Tuning a nanobody against a phage NLPC/P60 endopeptidase

The target is an NLPC/P60 domain endopeptidase from an unclassified Caudoviricetes phage: MIIPYHREKFNCAHYAVGRINEIYGANITIEDGQEWQSSFLPYMRKHFKPIKTPIDNCLVVMTNSSGGLHLGIYDRRHVAHNYSERTGGGSVIMSDMGTIRALYKRVRFYAYSKTV

The starting binder is a 125-residue nanobody: QVQLQESGGGLVQAGGSLRLSCTTSGFTRSIALMSWFRQAPGEEREFVGAIITISGSTDYADSVKGRFTISRDNAKNTFYLQMNSLKTEDTAVYYCAAISWSSLYRLTRVEFQYWGQGTQVTVSS

Co-folded model of the target and the binder:
Amino acid sequence: MIIPYHREKFNCAHYAVGRINEIYGANITIEDGQEWQSSFLPYMRKHFKPIKTPIDNCLVVMTNSSGGLHLGIYDRRHVAHNYSERTGGGSVIMSDMGTIRALYKRVRFYAYSKTV
Amino acid sequence: QVQLQESGGGLVQAGGSLRLSCTTSGFTRSIALMSWFRQAPGEEREFVGAIITISGSTDYADSVKGRFTISRDNAKNTFYLQMNSLKTEDTAVYYCAAISWSSLYRLTRVEFQYWGQGTQVTVSS
């Protein structure tokens, strides 16, 4: 059984937040559908620091051509992310950084900081 | 390291109800998906239903839809299977199983990492 991508119930933010909570012991909750951007971005600014060079388990924030955000987790020159296919499917995949930079207009990296 | 332990099994008359519990311990934040399975003697293990932890989204096998409900109590680190309108064909050992967030990208198919010991449910006519 593969857990499929779902815009409302299991999107890129659900995966990324689940991984952050797993890795760092955080208690982040997220909003339905696309509402997560309004609540997650303020949390990100408080609890993450921007970094130029990615490190394993850091947050990857990707911006598509229409300005929408996509989230993933960095792991050894790859990004683990719940990727939506154009036809309405998708799943959690590992994409190399070359593929990621080809797909997204902007790629930023953030390291988790427990201190506020 | 997640440990799972089922409880709440027993003997119940057809048409009755029973609630199973799956108590989780260890690194419970790592659980991305929790599923219930069942196995009757001489049969293959059958999917019953699943819950995605972060969203609460559930899915069920056709054979149990409308009768069984999965829920969660985060304060108690416990998942539940509420079984209503029980039938004799629901007689089985019931297992809870889980997979971690970190394991999702390593698989072409979802394979559960953690399993409970099972709890027997017997539905008498």

The site includes the target's N-terminal tail (M1 to I3), a loop carrying K9 and F10, a helix spanning H14 to E22, the loop after it, and a strand from S91 to M94. Numbering runs sequentially along each chain, with no antibody scheme. All structures and outcomes here are computed predictions, with no binding measurements behind them. Each candidate is built on the best design so far, and its mutations carry forward only if it beats that design.

Q: The starting nanobody has no reliable pose, so its contacts are unknown. Tighter or looser binding after R29D in CDR1 and Y105I in CDR3?

A: Looser, by prediction. Reversing a charge and removing a ring leaves the pose unresolved, so no contact explains the loss.

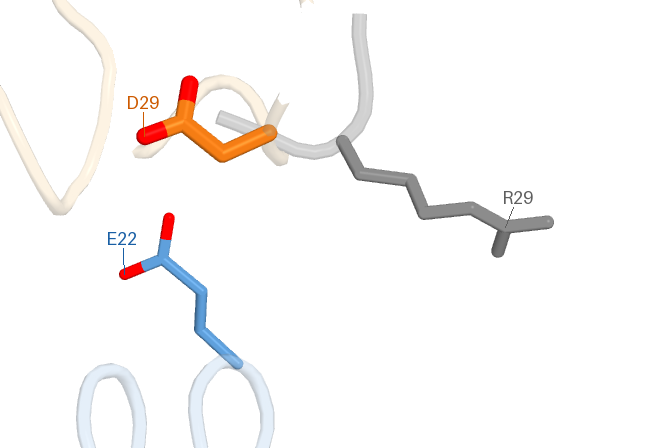
R29D near target E22, with the old binder laid onto the new pose, the old side chain gray, the new one orange and target residues blue. Throughout, dashed lines are the polar contacts of just the one model drawn; some don't hold up in repeat predictions, and the text doesn't count them.

Q: Does combining S55D in CDR2 with W101Y and V110R in CDR3 improve binding, or is it a liability?

A: It's a predicted liability. With no dependable pose, the cause stays open.

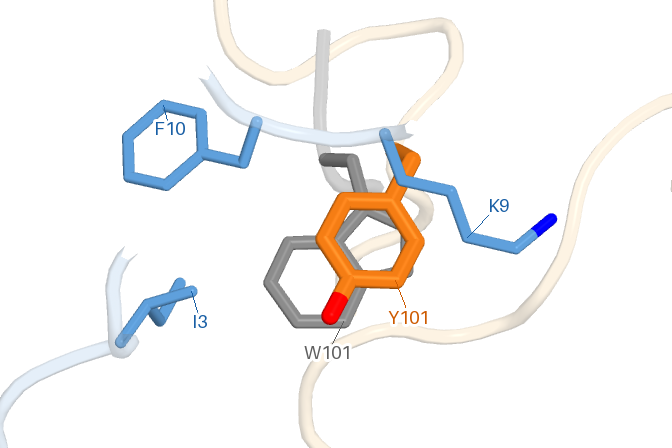
W101Y with target I3, K9 and F10, the old binder laid onto the new pose.

Q: How do I54Y in CDR2 and V110L change binding?

A: They erode predicted binding. Both side chains grow, but the placement is too uncertain to say what they meet.

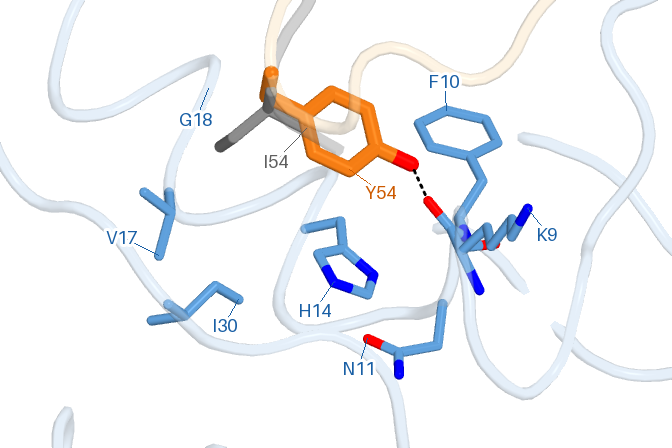
I54Y with target F10, H14, V17 and I30.

Q: True or false: R29H and S30Y in CDR1, plus F112M in CDR3, make a weaker binder.

A: True, it is predicted to be weaker, again without trustworthy contacts. The starting design stays.

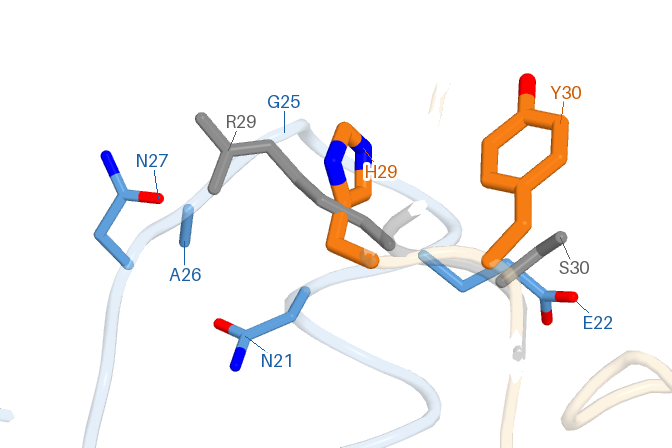
R29H and S30Y with target N21, E22 and G25 to N27.

Q: Tighter or looser after F27Y in CDR1 and V110I?

A: Tighter in the model, and both are kept. A credible pose now appears. Y27 rests on target E22 and hydrogen bonds to its backbone, plausibly through the added hydroxyl. I110 lies along target M1, I2 and I3, forming a backbone-to-backbone hydrogen bond with M1. Either anchor could be what settles the nanobody.

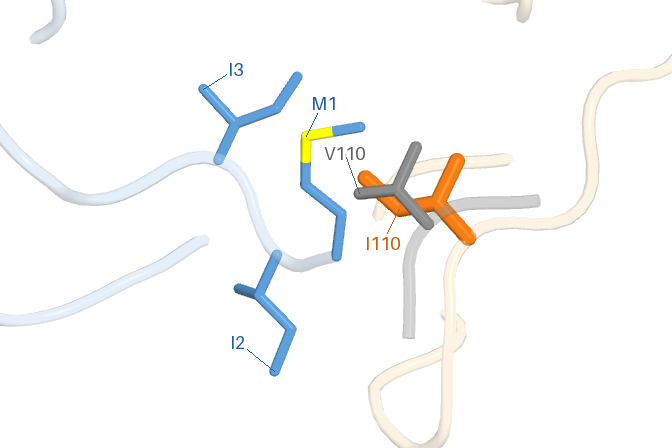
V110I with target M1, I2 and I3.

Q: In CDR3, L107 touches target I93, and I110 lines the target's tail. Do L107P and I110R improve binding, or are they a liability?

A: They improve predicted binding and carry forward. P107 makes no lasting contact, while R110 keeps the backbone bond to target M1 and touches I2. Reduced packing doesn't explain a gain, though proline may stiffen the loop usefully.

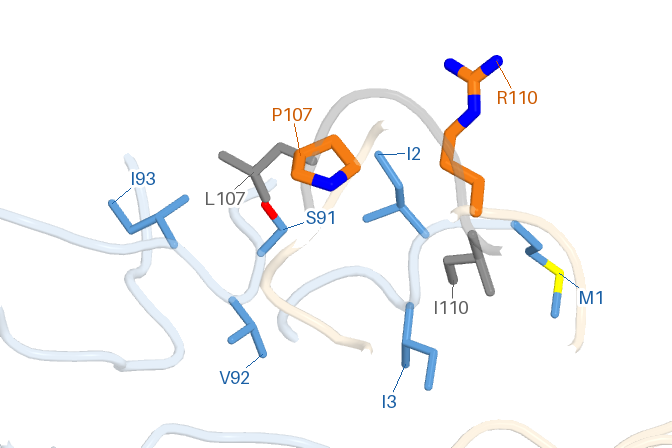
I110R and L107P with target M1 to I3 and S91 to I93.

Q: I52 in CDR2 touches target F10, and W101 covers target F10, H14, Y15, G18, R19 and E22. How do I52N and W101Y change binding?

A: They erode predicted binding severely, and the pose becomes unreliable. A polar amide and a smaller ring probably cover target F10 and the helix less well.

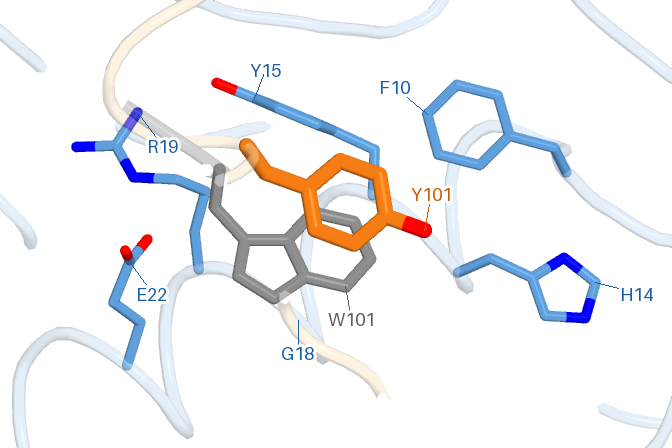
W101Y with target F10, H14, Y15, G18, R19 and E22.

Q: S30 touches target E22, and I54 sits against target H14 and V17. True or false: S30Y with I54L weakens binding.

A: True, and the predicted drop is large. Both retain their partners, and L54 adds target I30. But despite new hydrogen bonds elsewhere, Y27 loses its hold on target E22, perhaps crowded out by the bulky Y30.

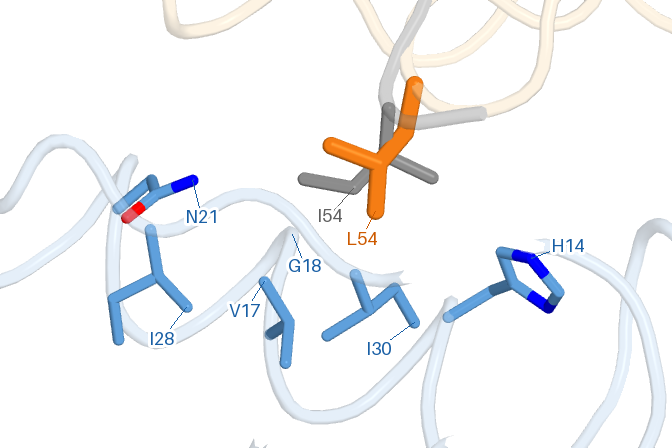
I54L with target H14, V17 and I30.

Q: I52 touches target F10, S57 in CDR2 touches target K9, and Y105 touches target M94. Tighter or looser after I52F, S57Q and Y105D?

A: Tighter, by prediction, so all three stay. F52 spans target I3, K9 and F10, Q57 remains against K9, and binder D59 gains a salt bridge to that lysine. D105 still touches target M94 but sits near the like-charged D75. The broader reach of F52 may outweigh that repulsion.

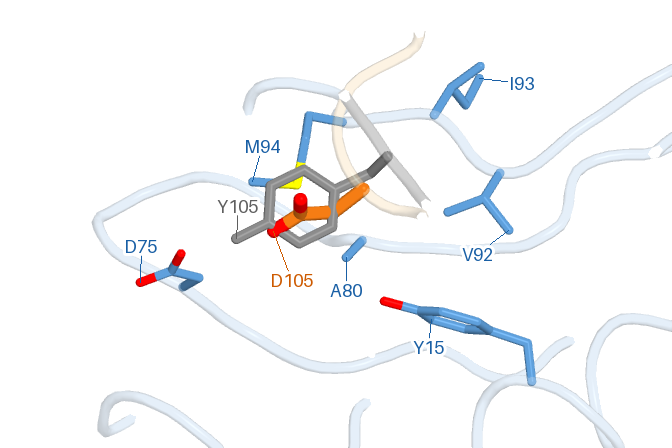
Y105D with target Y15, D75 and M94.

Q: R29 lies against target N21, E22 and G25 and hydrogen bonds to A26 and N27, while D59 in CDR2 pairs with target K9. Are R29H and D59N an improvement or a liability?

A: A major liability in the prediction, leaving no dependable pose. Neutral asparagine cannot form the salt bridge, which is one possible cause.

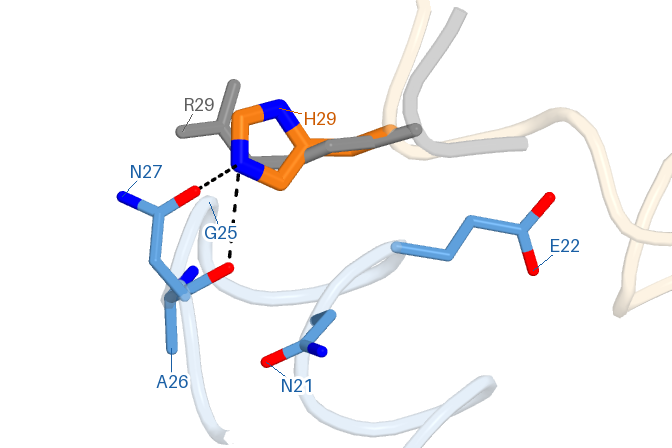
R29H with target N21, E22 and G25 to N27.

Q: S55 touches target K9 and H14 and hydrogen bonds to the K9 backbone, while D105 touches target M94. What do S55T and D105V do to binding?

A: They sharply erode modelled binding. V105 nestles against target V92 and M94, but T55 keeps only target H14, and binder D59 loses its salt bridge. The loosened grip on target K9 may be the cause.

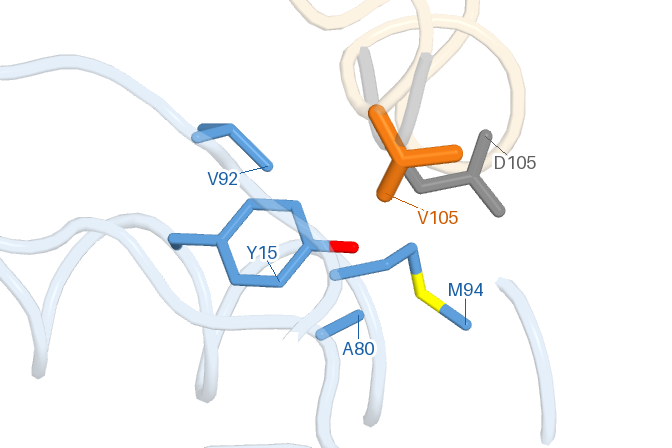
D105V with target Y15, A80, V92 and M94.

Q: R29 still contacts the end of the target helix and the following loop, and Q57 touches target K9. True or false: R29H with Q57G weakens binding.

A: False, predicted binding strengthens, and both are kept. H29 gives up target E22 but preserves the hydrogen bonds to A26 and N27, while G57 only grazes target K9. These contacts don't explain the gain. Still, histidine is tolerated here, which casts suspicion on D59N in the earlier pairing.

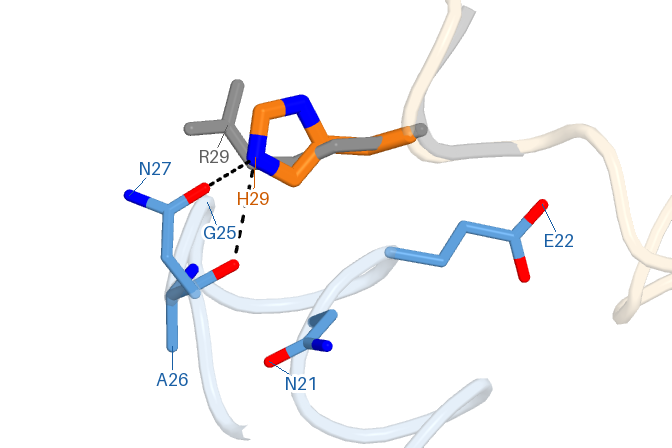
R29H beside target N21, E22, G25, A26 and N27.

Q: L104 in CDR3 sits among target I3, F10, Y15 and V92, and in the best design so far D105 now forms a salt bridge with target R19. Tighter or looser after L104Y and D105F?

A: Much looser, the model says. Y104 hydrogen bonds to the target's I3 backbone but leaves Y15 and V92 to binder F105. The salt bridge disappears, as does binder S102's backbone bond to target E22. The two rings may push the loop out of position.

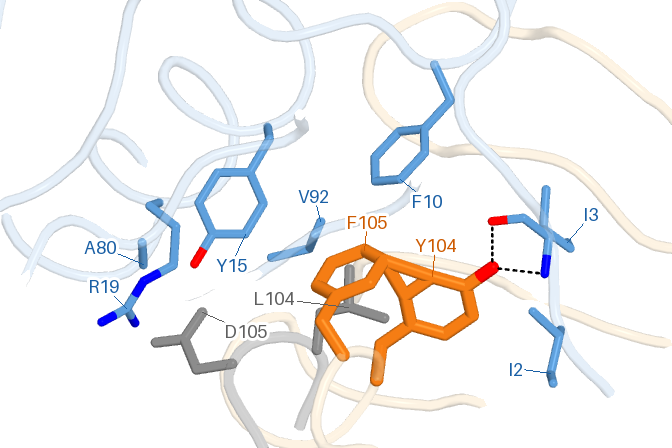
L104Y and D105F with target I3, F10, Y15, R19 and V92.

Q: W101 covers the target helix, and L104 fills the neighbouring hydrophobic patch. Do W101Y and L104V improve binding, or are they a liability?

A: They are a large predicted liability. Y101 misses target H14 and Y15, and V104 no longer reaches target I3. Both smaller side chains seem to underfill the surface.

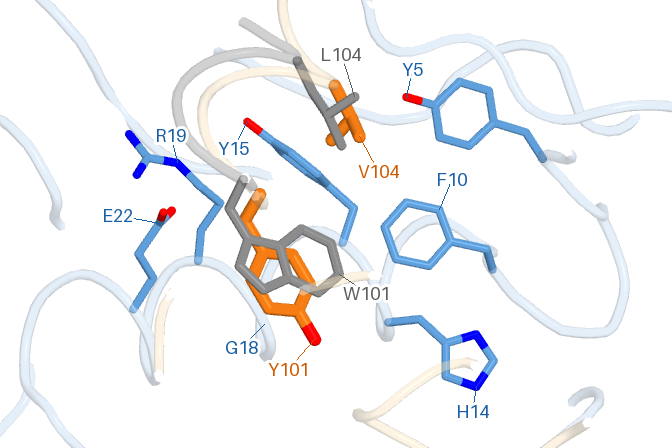
W101Y and L104V with target F10, H14, Y15 and R19.

Q: F52 spans target I3, K9 and F10, and W101 bridges target F10 and the helix. Briefly, how do F52L and W101Y change binding?

A: They erode predicted binding. L52 loses target K9, and Y101 retains only target G18, R19 and E22. Reduced aromatic surface is the likely cost.

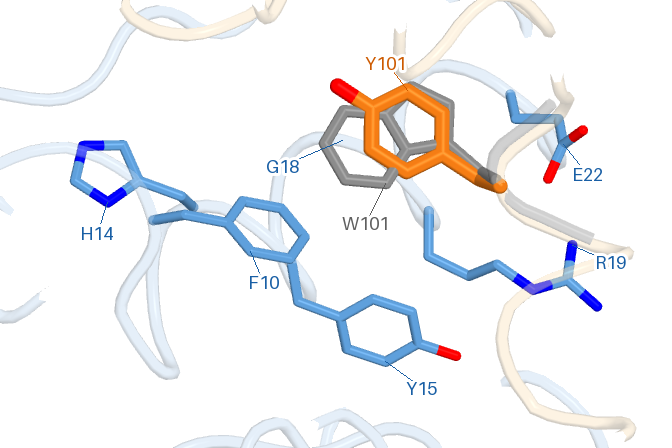
W101Y beside target F10, H14, Y15, G18, R19 and E22.

Q: G57 just brushes target K9, while W101 lies across the helix. True or false: G57W with W101Q makes a weaker binder.

A: True, far weaker by prediction, with no reliable pose. Glutamine probably cannot replace the broad indole ring, though added bulk at 57 may also interfere.

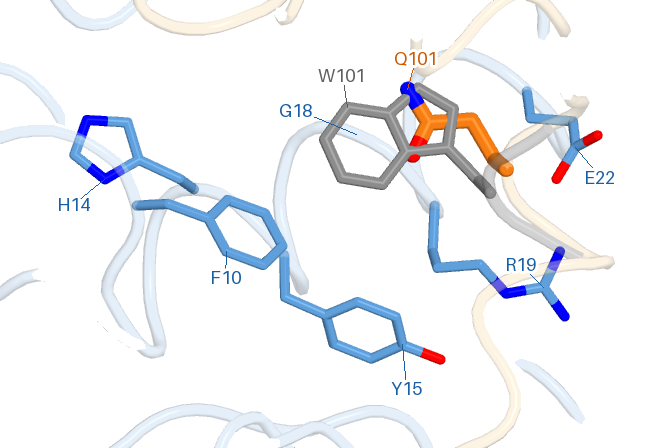
W101Q with target F10, H14, Y15, G18, R19 and E22.

Q: S30 touches target E22, and D105 pairs with target R19. Tighter or looser after S30N and D105R?

A: Looser, as computed. N30 still touches target E22. R105 finds a salt bridge with target D75 but sits near the target's R19 and R76, and binder S102 loses its backbone bond. Repulsion plausibly outweighs the new pairing.

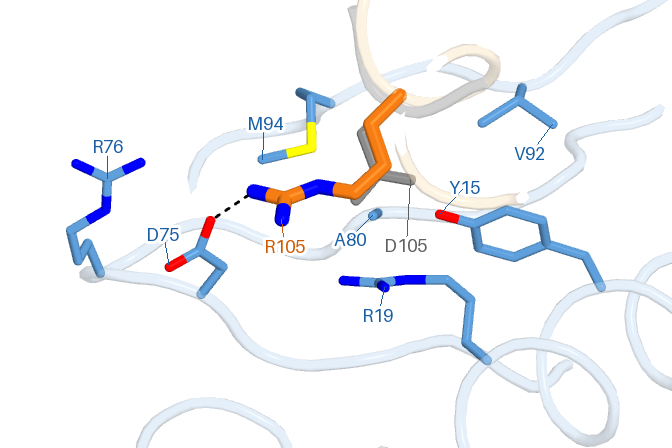
D105R with target R19, D75 and R76.

The best design overall is the candidate that added R29H and Q57G. Relative to the start it carries F27Y, R29H, I52F, S57G, Y105D, L107P and V110R. It is predicted to bind far better, though its modelled interface is only moderately certain.

Its sequence is: QVQLQESGGGLVQAGGSLRLSCTTSGYTHSIALMSWFRQAPGEEREFVGAIFTISGGTDYADSVKGRFTISRDNAKNTFYLQMNSLKTEDTAVYYCAAISWSSLDRPTRREFQYWGQGTQVTVSS

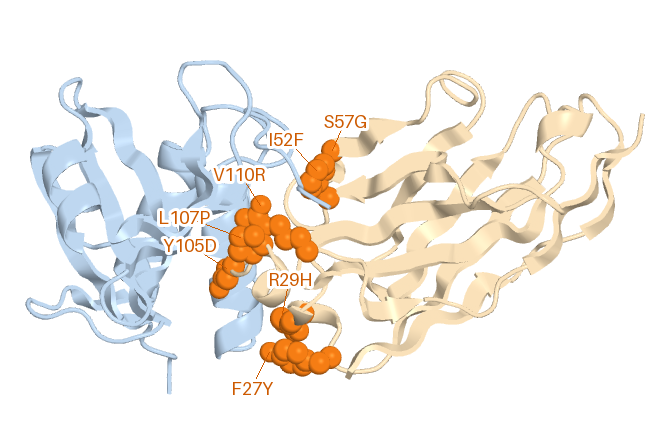
The final complex, with the target pale blue, the binder pale orange and side chains that differ from the start as orange spheres.

So what does this target want? No mutation was tried alone, so individual preferences are inferences. The predictions favor a hydrophobic centre around target F10 and the helix, supplied by tryptophan at binder position 101, phenylalanine at 52, leucine at 104 and isoleucine at 54.

Around that centre, they favor polar anchors: Y27 and S102 bonding to target E22, H29 to target A26 and N27, and S55 to target K9. Aspartate at 105 suits target R19, and the backbone at 110 pairs with target M1 whether the side chain is isoleucine or arginine. Binder D59 also looks worth keeping, although its salt bridge is not among the final contacts.

The predictions disfavor combinations that shrink binder residue 101 or 52, resize 104, enlarge 30, alter S55 or D59, or replace D105 with a hydrophobic or positive side chain.